# Designing a minibinder against a UPF0033 domain protein

Target, a UPF0033 domain-containing protein from Oceanospirillaceae: MTSSLCHHPSPGLYSSPKTHKASVVSVQQEDKILDMTGVACPMPLLKTKLTLKGLDAGQILKVIATDSGSWRDIPKFVGNSSHRLVEQREDAGEYLFWIERGEG

Starting binder, 87 residues: SEVVDFLVEFLRKLAGFKNLEVQLYVDEEGNPYFPVEIKDPKGTIAVAADDYEIVILARGLSDKILERLKRELKEKFGVEVEVDRFD

In silico complex, binder last:
Amino acid sequence: MTSSLCHHPSPGLYSSPKTHKASVVSVQQEDKILDMTGVACPMPLLKTKLTLKGLDAGQILKVIATDSGSWRDIPKFVGNSSHRLVEQREDAGEYLFWIERGEG
Amino acid sequence: SEVVDFLVEFLRKLAGFKNLEVQLYVDEEGNPYFPVEIKDPKGTIAVAADDYEIVILARGLSDKILERLKRELKEKFGVEVEVDRFD
């Protein structure tokens, strides 16, 4: 029932994608994709929080989830954080979120 | 891990989690790693921790218990602690 305290979220998960911040438009450019399809609440939310911590400010995380709780939980988390919800949509039974890493 | 052990004892003693199930994952070397989920019919805690912080999502715990948990984790482990709810 125990696990060791393991690792700082690795900068290597993030290493060197370039953000094209000049793109303001509906064509979302993301720096990382987190695929949580088939994964139950609360893991999509927790993994979203952890993955964002490994990104630099201004970088964009795309989250894909199928758990219906994520539709409410992820935007709620982002709204209470320094991160920004760039886009949220449902497509063919998947919930999609583009989240810009804030400073915090 | 010491964080998971602490959480199990805290939840058993203070939150009344009597039928705890801990879900662990192992890396390629066979070492357990975060995130870890602690489940009980009364609620759930998902936790990840490293040398700098502990991040927790919780369901089925009162605000008073969550604030106490945050305080005790900071005191015990000396790291930043984030505790949030999920539905």
């Amino acid at each position: 029932m125990t696990s060791s305290l393991c690792h700082h979220p690795s900068p290597g998960l993030y290493s060197s994608p370039k953000t094209h911040k000049a793109s303001v438009v509906s064509v979302q450019q993301e720096d990382k994709i987190l695929d949580m399809t088939g994964v139950a609440c609360p893991m999509p939310l927790l993994k979203t929080k952890l993955t964002l911590k490994g990104l630099d400010a201004g970088q964009i995380l795309k989250v894909i989830a199928t758990d219906s709780g994520s539709w409410r939980d992820i935007p709620k988390f982002v709204g209470n954080s320094s991160h920004r919800l760039v886009e949220q949509r449902e497509d063919a039974g998947e919930y999609l979120f583009w989240i810009e890493r804030g400073e915090g | 891990s010491e964080v998971v052990d602490f959480l199990v004892e805290f939840l058993r003693k203070l939150a009344g989690f009597k039928n705890l199930e801990v879900q662990l994952y192992v890396d390629e070397e066979g070492n357990p790693y975060f995130p870890v989920e602690i489940k009980d019919p009364k609620g759930t805690i998902a936790v990840a921790a490293d040398d700098y912080e502990i991040v927790i999502l919780a369901r089925g715990l009162s605000d008073k218990i969550l604030e106490r948990l945050k305080r005790e984790l900071k005191e015990k482990f000396g790291v930043e602690v984030e505790v949030d709810r999920f539905d």

The site centered on a target helix bearing hydrophobic M43, L45, L46 and L50 alongside positively charged K47, K49 and K53. Target C41 and P42 lay in the preceding loop, with R72 and D73 nearby. The binder faced this surface with its β-sheet and loops.

All structures and binding outcomes described here were computed, not measured. Every mutation was in the binder, and each variant was built from and compared with the current lead, the best design up to that point.

## The sheet and the target helix

The first variant combined V8→D in helix 1 with F34→T in strand 2, where neither original residue touched the target steadily. It ranked higher and became the current lead. The new residues made no steady contact either, but the pose shifted: binder Y33 settled against target L50, P35 loosened from target L46 and K47, and D87 lost its salt bridge to target R72. Any benefit was probably indirect.

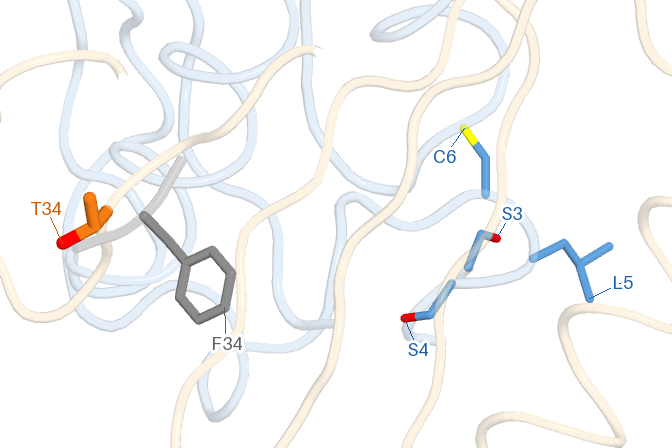
F34→T near target S3, S4, L5 and C6, with the old side chain gray, the new one orange and target residues blue, as in all close-ups. Dashes in these pictures mark polar contacts in a single prediction; only those that persist from model to model count as bonds in the text.

E53→V and E82→I replaced glutamates on strands 4 and 5 that formed salt bridges with target K53 and, for E82, also target K49. Predicted affinity fell sharply, and no reliable pose emerged. Hydrophobic side chains cannot balance lysine charges, a likely reason for the loss.

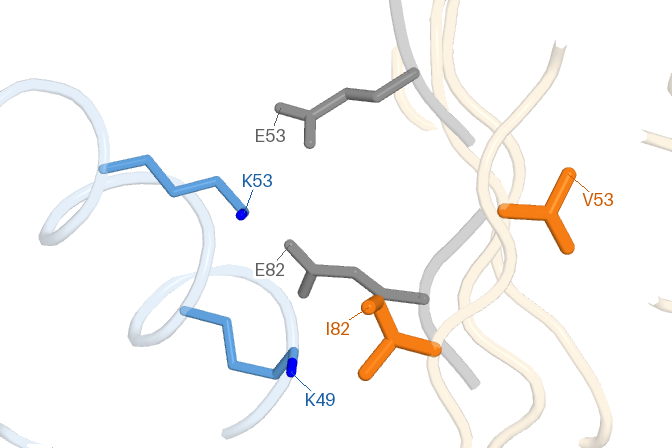
E82→I and E53→V laid onto the lead's pose, beside target K49 and K53.

Next came A48→V, E53→A and F86→L, at residues that met target L50, K53 and the C41–P42 loop, respectively. The variant ranked far lower and could not be placed with confidence. Losing the salt bridge may have mattered, but so may the bulkier valine or the missing aromatic ring.

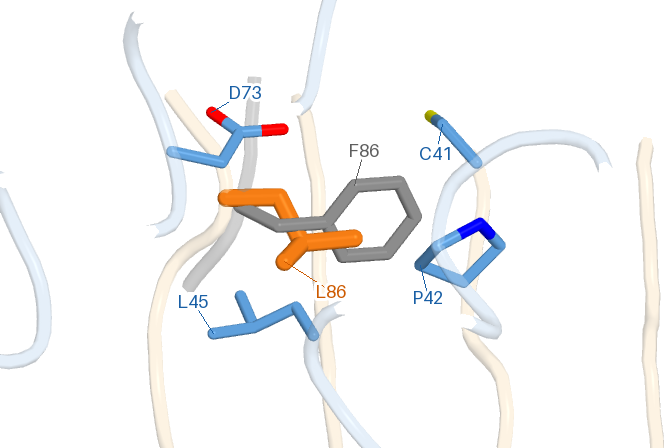
F86→L laid onto the lead's pose, near target C41, P42, L45 and D73.

D8→V lay away from the interface, while the accompanying P35→A and V47→L changed residues that grazed target L46 and, for P35, also target M43, K47 and L50. The ranking was essentially unchanged, and the lead was kept. Binder A35 and L47 still only brushed the target, consistent with a peripheral role.

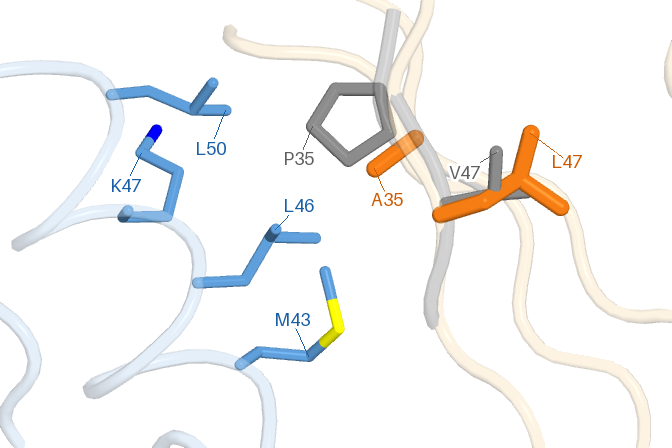
P35→A and V47→L beside target M43, L46, K47 and L50.

Y33→V and F86→L removed aromatic rings from two loops, one resting on target L50 and the other on target C41 and P42. The predicted effect was strongly negative, with no dependable pose. The smaller side chains probably covered these nonpolar patches less well, although their effects could not be separated.

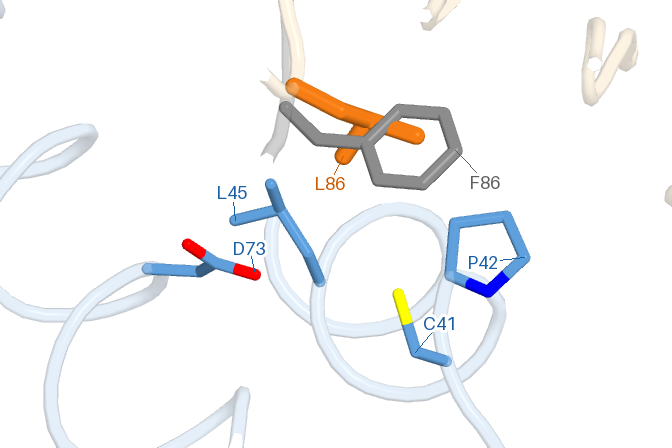
F86→L near target C41, P42, L45 and D73.

A46→Q enlarged a strand 3 residue that lightly touched target P42, M43 and L46, and E82→Q neutralized the partner of target K49 and K53. This variant was predicted to bind much worse. It adopted a different pose, with binder Q46 hydrogen-bonded to target K49 and Q82 against target L50. The new contacts apparently did not make up for the salt bridges.

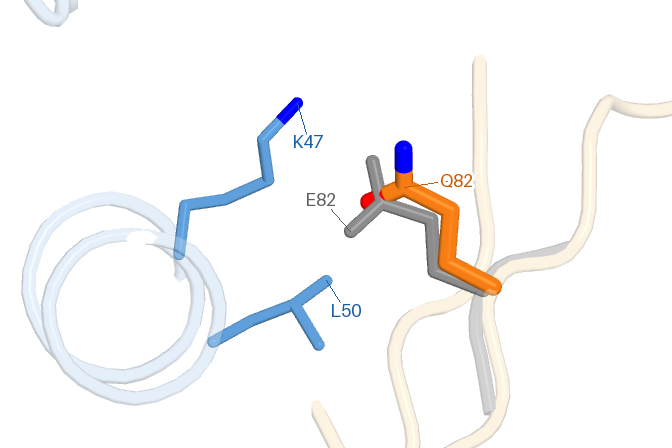
E82→Q near target K47 and L50, with the old binder laid onto the new pose.

## The hydrophobic patch and its rim

Y25→Q, Y33→E and V55→L altered residues lying against target M43, target L50, and target L46 and L50, respectively. Predicted affinity fell. Neither polar replacement held a steady contact, and binder L55 touched target L50 and K53 instead of L46. Binder P35 and A48 gained packing, but seemingly too little to offset these changes.

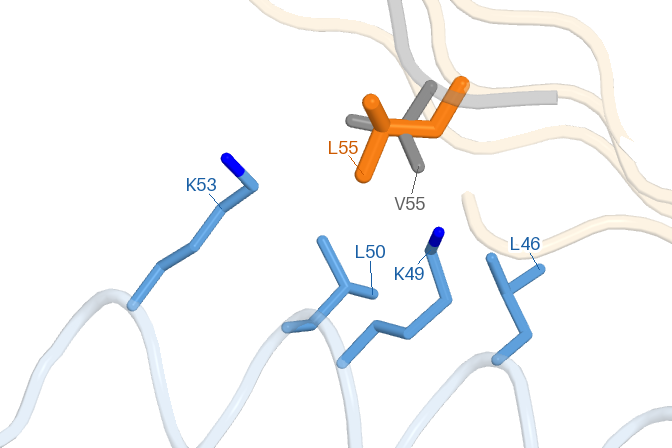
V55→L among target L46, K49, L50 and K53.

Y25→E again replaced the tyrosine on target M43, now together with P35→V at the edge of the patch. The variant was predicted to bind better and became the current lead. Binder E25 formed a salt bridge with target K47, V35 packed against target M43, and A48 reached target L46. The pair plausibly added a charge match while keeping the methionine covered.

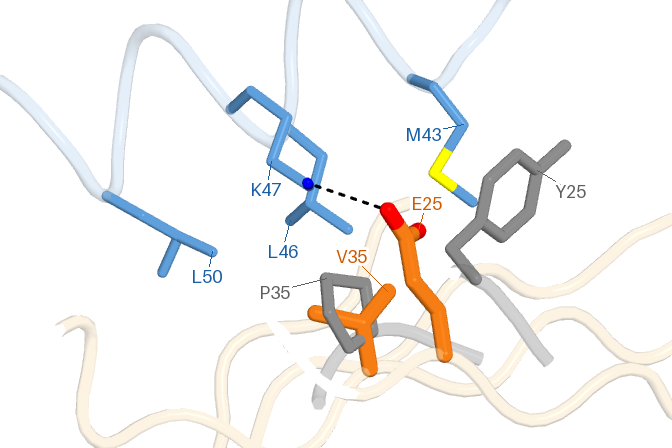
P35→V and Y25→E beside target M43, L46, K47 and L50.

A48→P, L57→N and D84→Y changed an alanine on target L46 and L50, a leucine on target L45, L46 and K49, and an aspartate paired with target K49. The variant ranked far lower, and its pose was uncertain. Each mutation offered an explanation: proline disrupts strand hydrogen bonding, asparagine suits a hydrophobic patch poorly, and tyrosine lacks the negative charge.

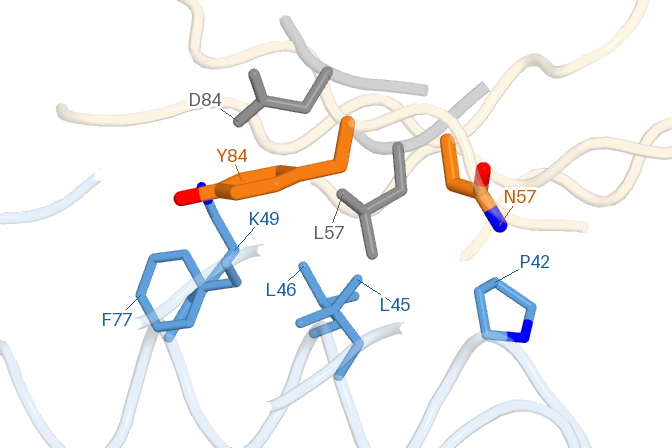
L57→N and D84→Y laid onto the lead's pose, near target P42, L45, L46, K49 and F77.

L14→N affected a helix residue with no steady target contact, and E37→R reversed the charge of a strand 2 residue lying on target M43. The predicted effect was negative. Binder R37 kept that packing, and D87 even regained its salt bridge to target R72. The contacts did not explain the decline; a polar residue at position 14 may have unsettled the binder's fold.

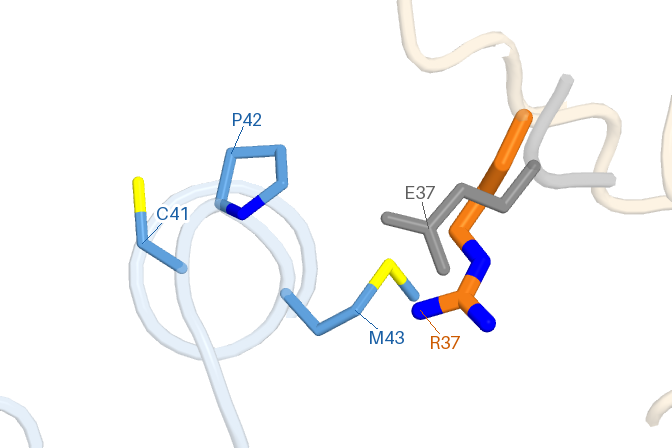
E37→R near target C41, P42 and M43.

V35→W and D84→E enlarged the residues contacting target M43 and K49, respectively. Predicted affinity fell steeply. Both contacts survived, so the cause was unclear, though the larger side chains may have fitted less comfortably.

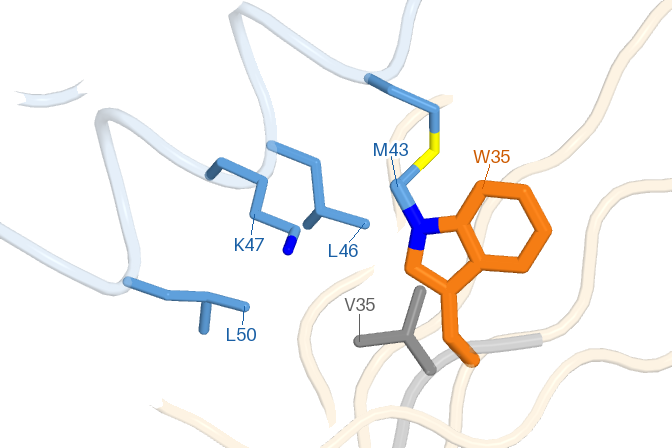
V35→W beside target M43, L46, K47 and L50.

## Opposite target K53

E53→D shortened the partner of target K53, while F86→L replaced the ring on target C41 and P42. The variant ranked lower. Binder D53 preserved the salt bridge, and L86 kept target P42 but lost C41. This was a milder setback than the earlier variants carrying F86→L, perhaps because both the charge at position 53 and binder Y33 remained.

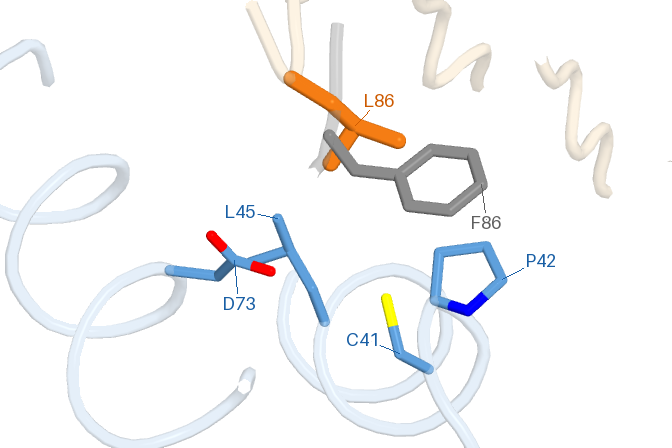
F86→L beside target C41, P42, L45 and D73.

D8→A, outside the interface, was combined with E25→F and E53→S, which replaced the partners of target K47 and K53. The predicted effect was strongly negative. Binder F25 packed against target M43, S53 only skimmed target L50 and K53, and F86 slipped off target C41. Added hydrophobic contact apparently could not replace the charge pairs.

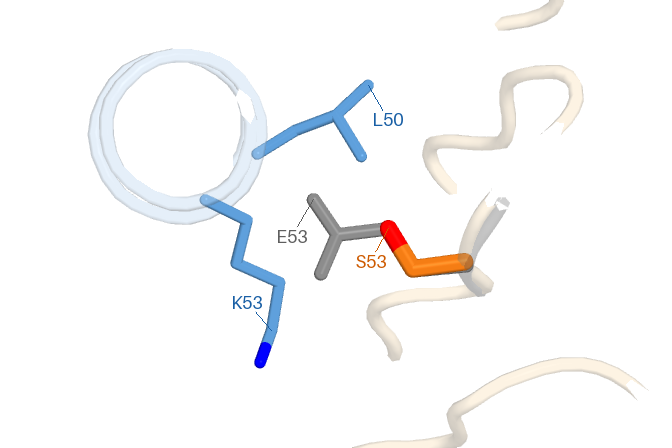
E53→S near target L50 and K53, with the old binder laid onto the new pose.

V47→D put a charge where valine had grazed target L46, and E53→H replaced the glutamate on target K53. The variant was predicted to bind far worse and yielded no trustworthy pose. Histidine cannot supply a negative charge, and aspartate may also have destabilized strand 3.

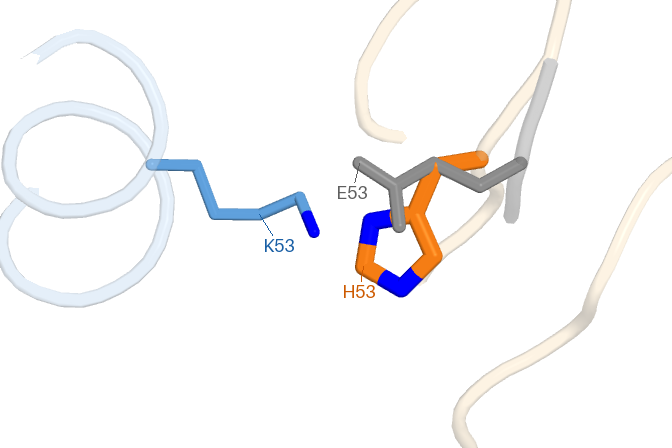
E53→H next to target K53.

## The binder's C-terminus and strand 3

D8→V and I56→L changed residues without steady target contacts, while D87→Q neutralized a side chain close to the like-charged target D73. Predicted affinity rose, and this variant became the current lead. Binder Q87 lightly touched target D73, V8 and L56 stayed out of contact, and V35 lost its packing on target M43. Relief of charge repulsion was a plausible cause, though it was not tested alone.

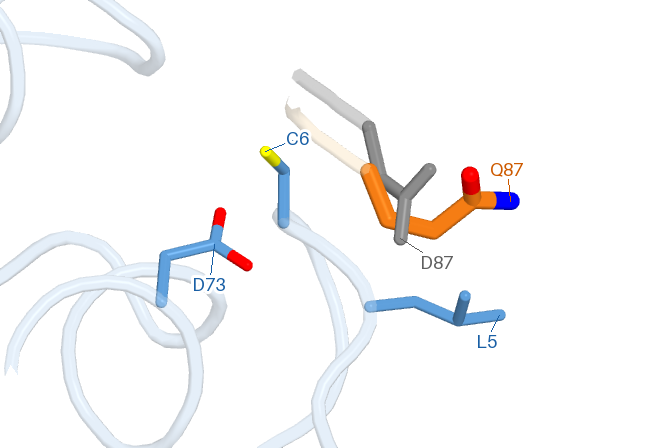
D87→Q near target L5, C6 and D73.

P32→M and G60→N, both in loops clear of the target, accompanied V47→L at the fringe of target L46. The variant ranked much lower. The new residues added no contact, and binder L57 lost its packing against target K49. Replacing proline and glycine may have altered the loop shapes.

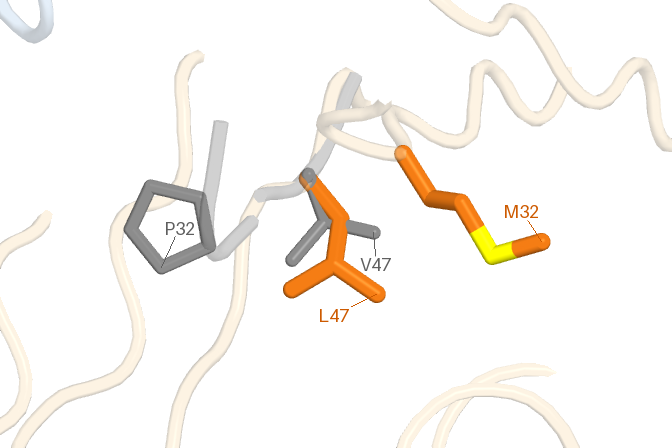
V47→L and P32→M, with no target residue close enough to be drawn.

V47→L was then paired with D5→N, at a helix position with no steady target contact. Predicted affinity dropped sharply. Binder L47 still only grazed target L46. Although E28 gained a salt bridge to target K32, V55 lost target L50 and L57 lost target K49, suggesting a poorer fit across the sheet.

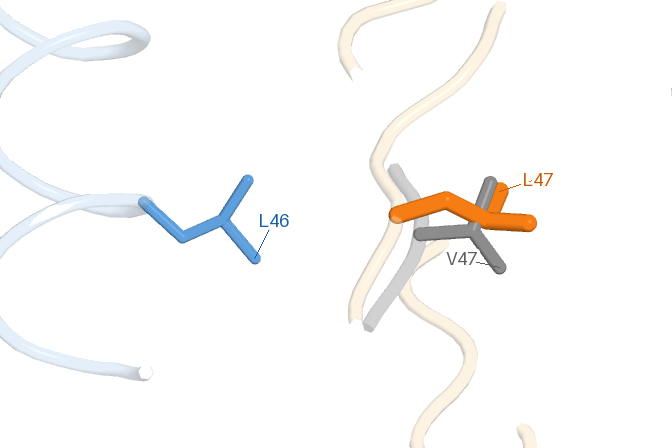
V47→L near target L46.

Another variant joined V47→L with D51→E, in a loop that did not steadily touch the target. Its predicted effect was strongly negative. Binder Y33 gained a hydrogen bond to target K47 and V35 returned to target M43, but E82 lost its salt bridges to target K49 and K53, probably a costly exchange.

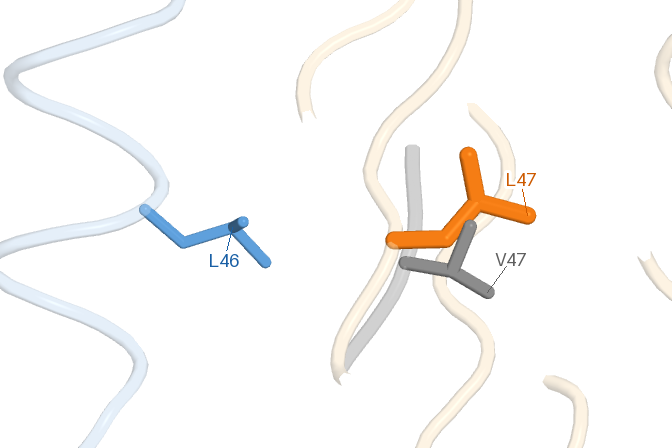
V47→L beside target L46.

V47→L was also combined with V83→I, at a strand 5 residue out of contact with the target. This variant was predicted to bind much worse. Despite new contacts from binder E28 and V55, packing was lost between A48 and target L46, E53 and target K53, and L57 and target K49. The recurring losses suggested that L47 disturbed the sheet indirectly in this lead. However, it was never tested alone, and an earlier variant containing P35→A had tolerated it.

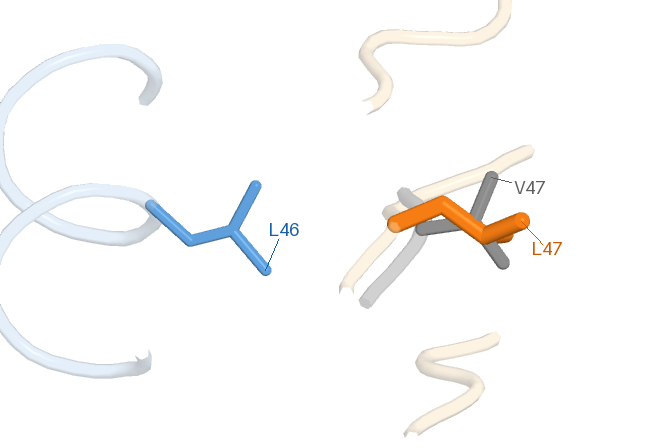
V47→L and the neighboring target L46.

## What the target wants from a binder

The best design was the lead formed by D8→V, I56→L and D87→Q. It ranked far higher than the start and had a confidently predicted interface. With position 8 restored to valine, its net mutations were Y25→E, F34→T, P35→V, I56→L and D87→Q.

Final sequence: SEVVDFLVEFLRKLAGFKNLEVQLEVDEEGNPYTVVEIKDPKGTIAVAADDYEIVLLARGLSDKILERLKRELKEKFGVEVEVDRFQ

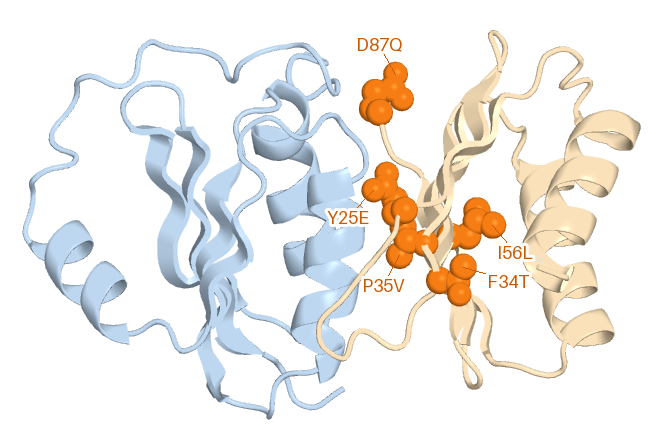
The final complex, with the target pale blue, the binder pale orange and side chains that differ from the start as orange spheres.

The predictions favored a hydrophobic center of modest side chains, with binder A48, V55 and L57 covering target L45, L46, L50 and the stalk of K49. Around it, they favored aromatic Y33 on target L50 and F86 on target P42, while binder E37 lay against target M43.

They also favored acidic partners for the target lysines: binder E53 for target K53, and E82 for target K49 and K53. Every variant that removed either charge ranked far lower. More tentatively, they favored glutamate at binder position 25, near target K47, and a neutral residue at position 87, beside target D73.

Changes to avoid, on these predictions, included neutralizing E53 or E82, shrinking the aromatic rings at 33 and 86, putting proline or polar residues in the center, and enlarging V35 or V47 in the later leads. Because mutations always came in groups, each single-position preference remained an inference.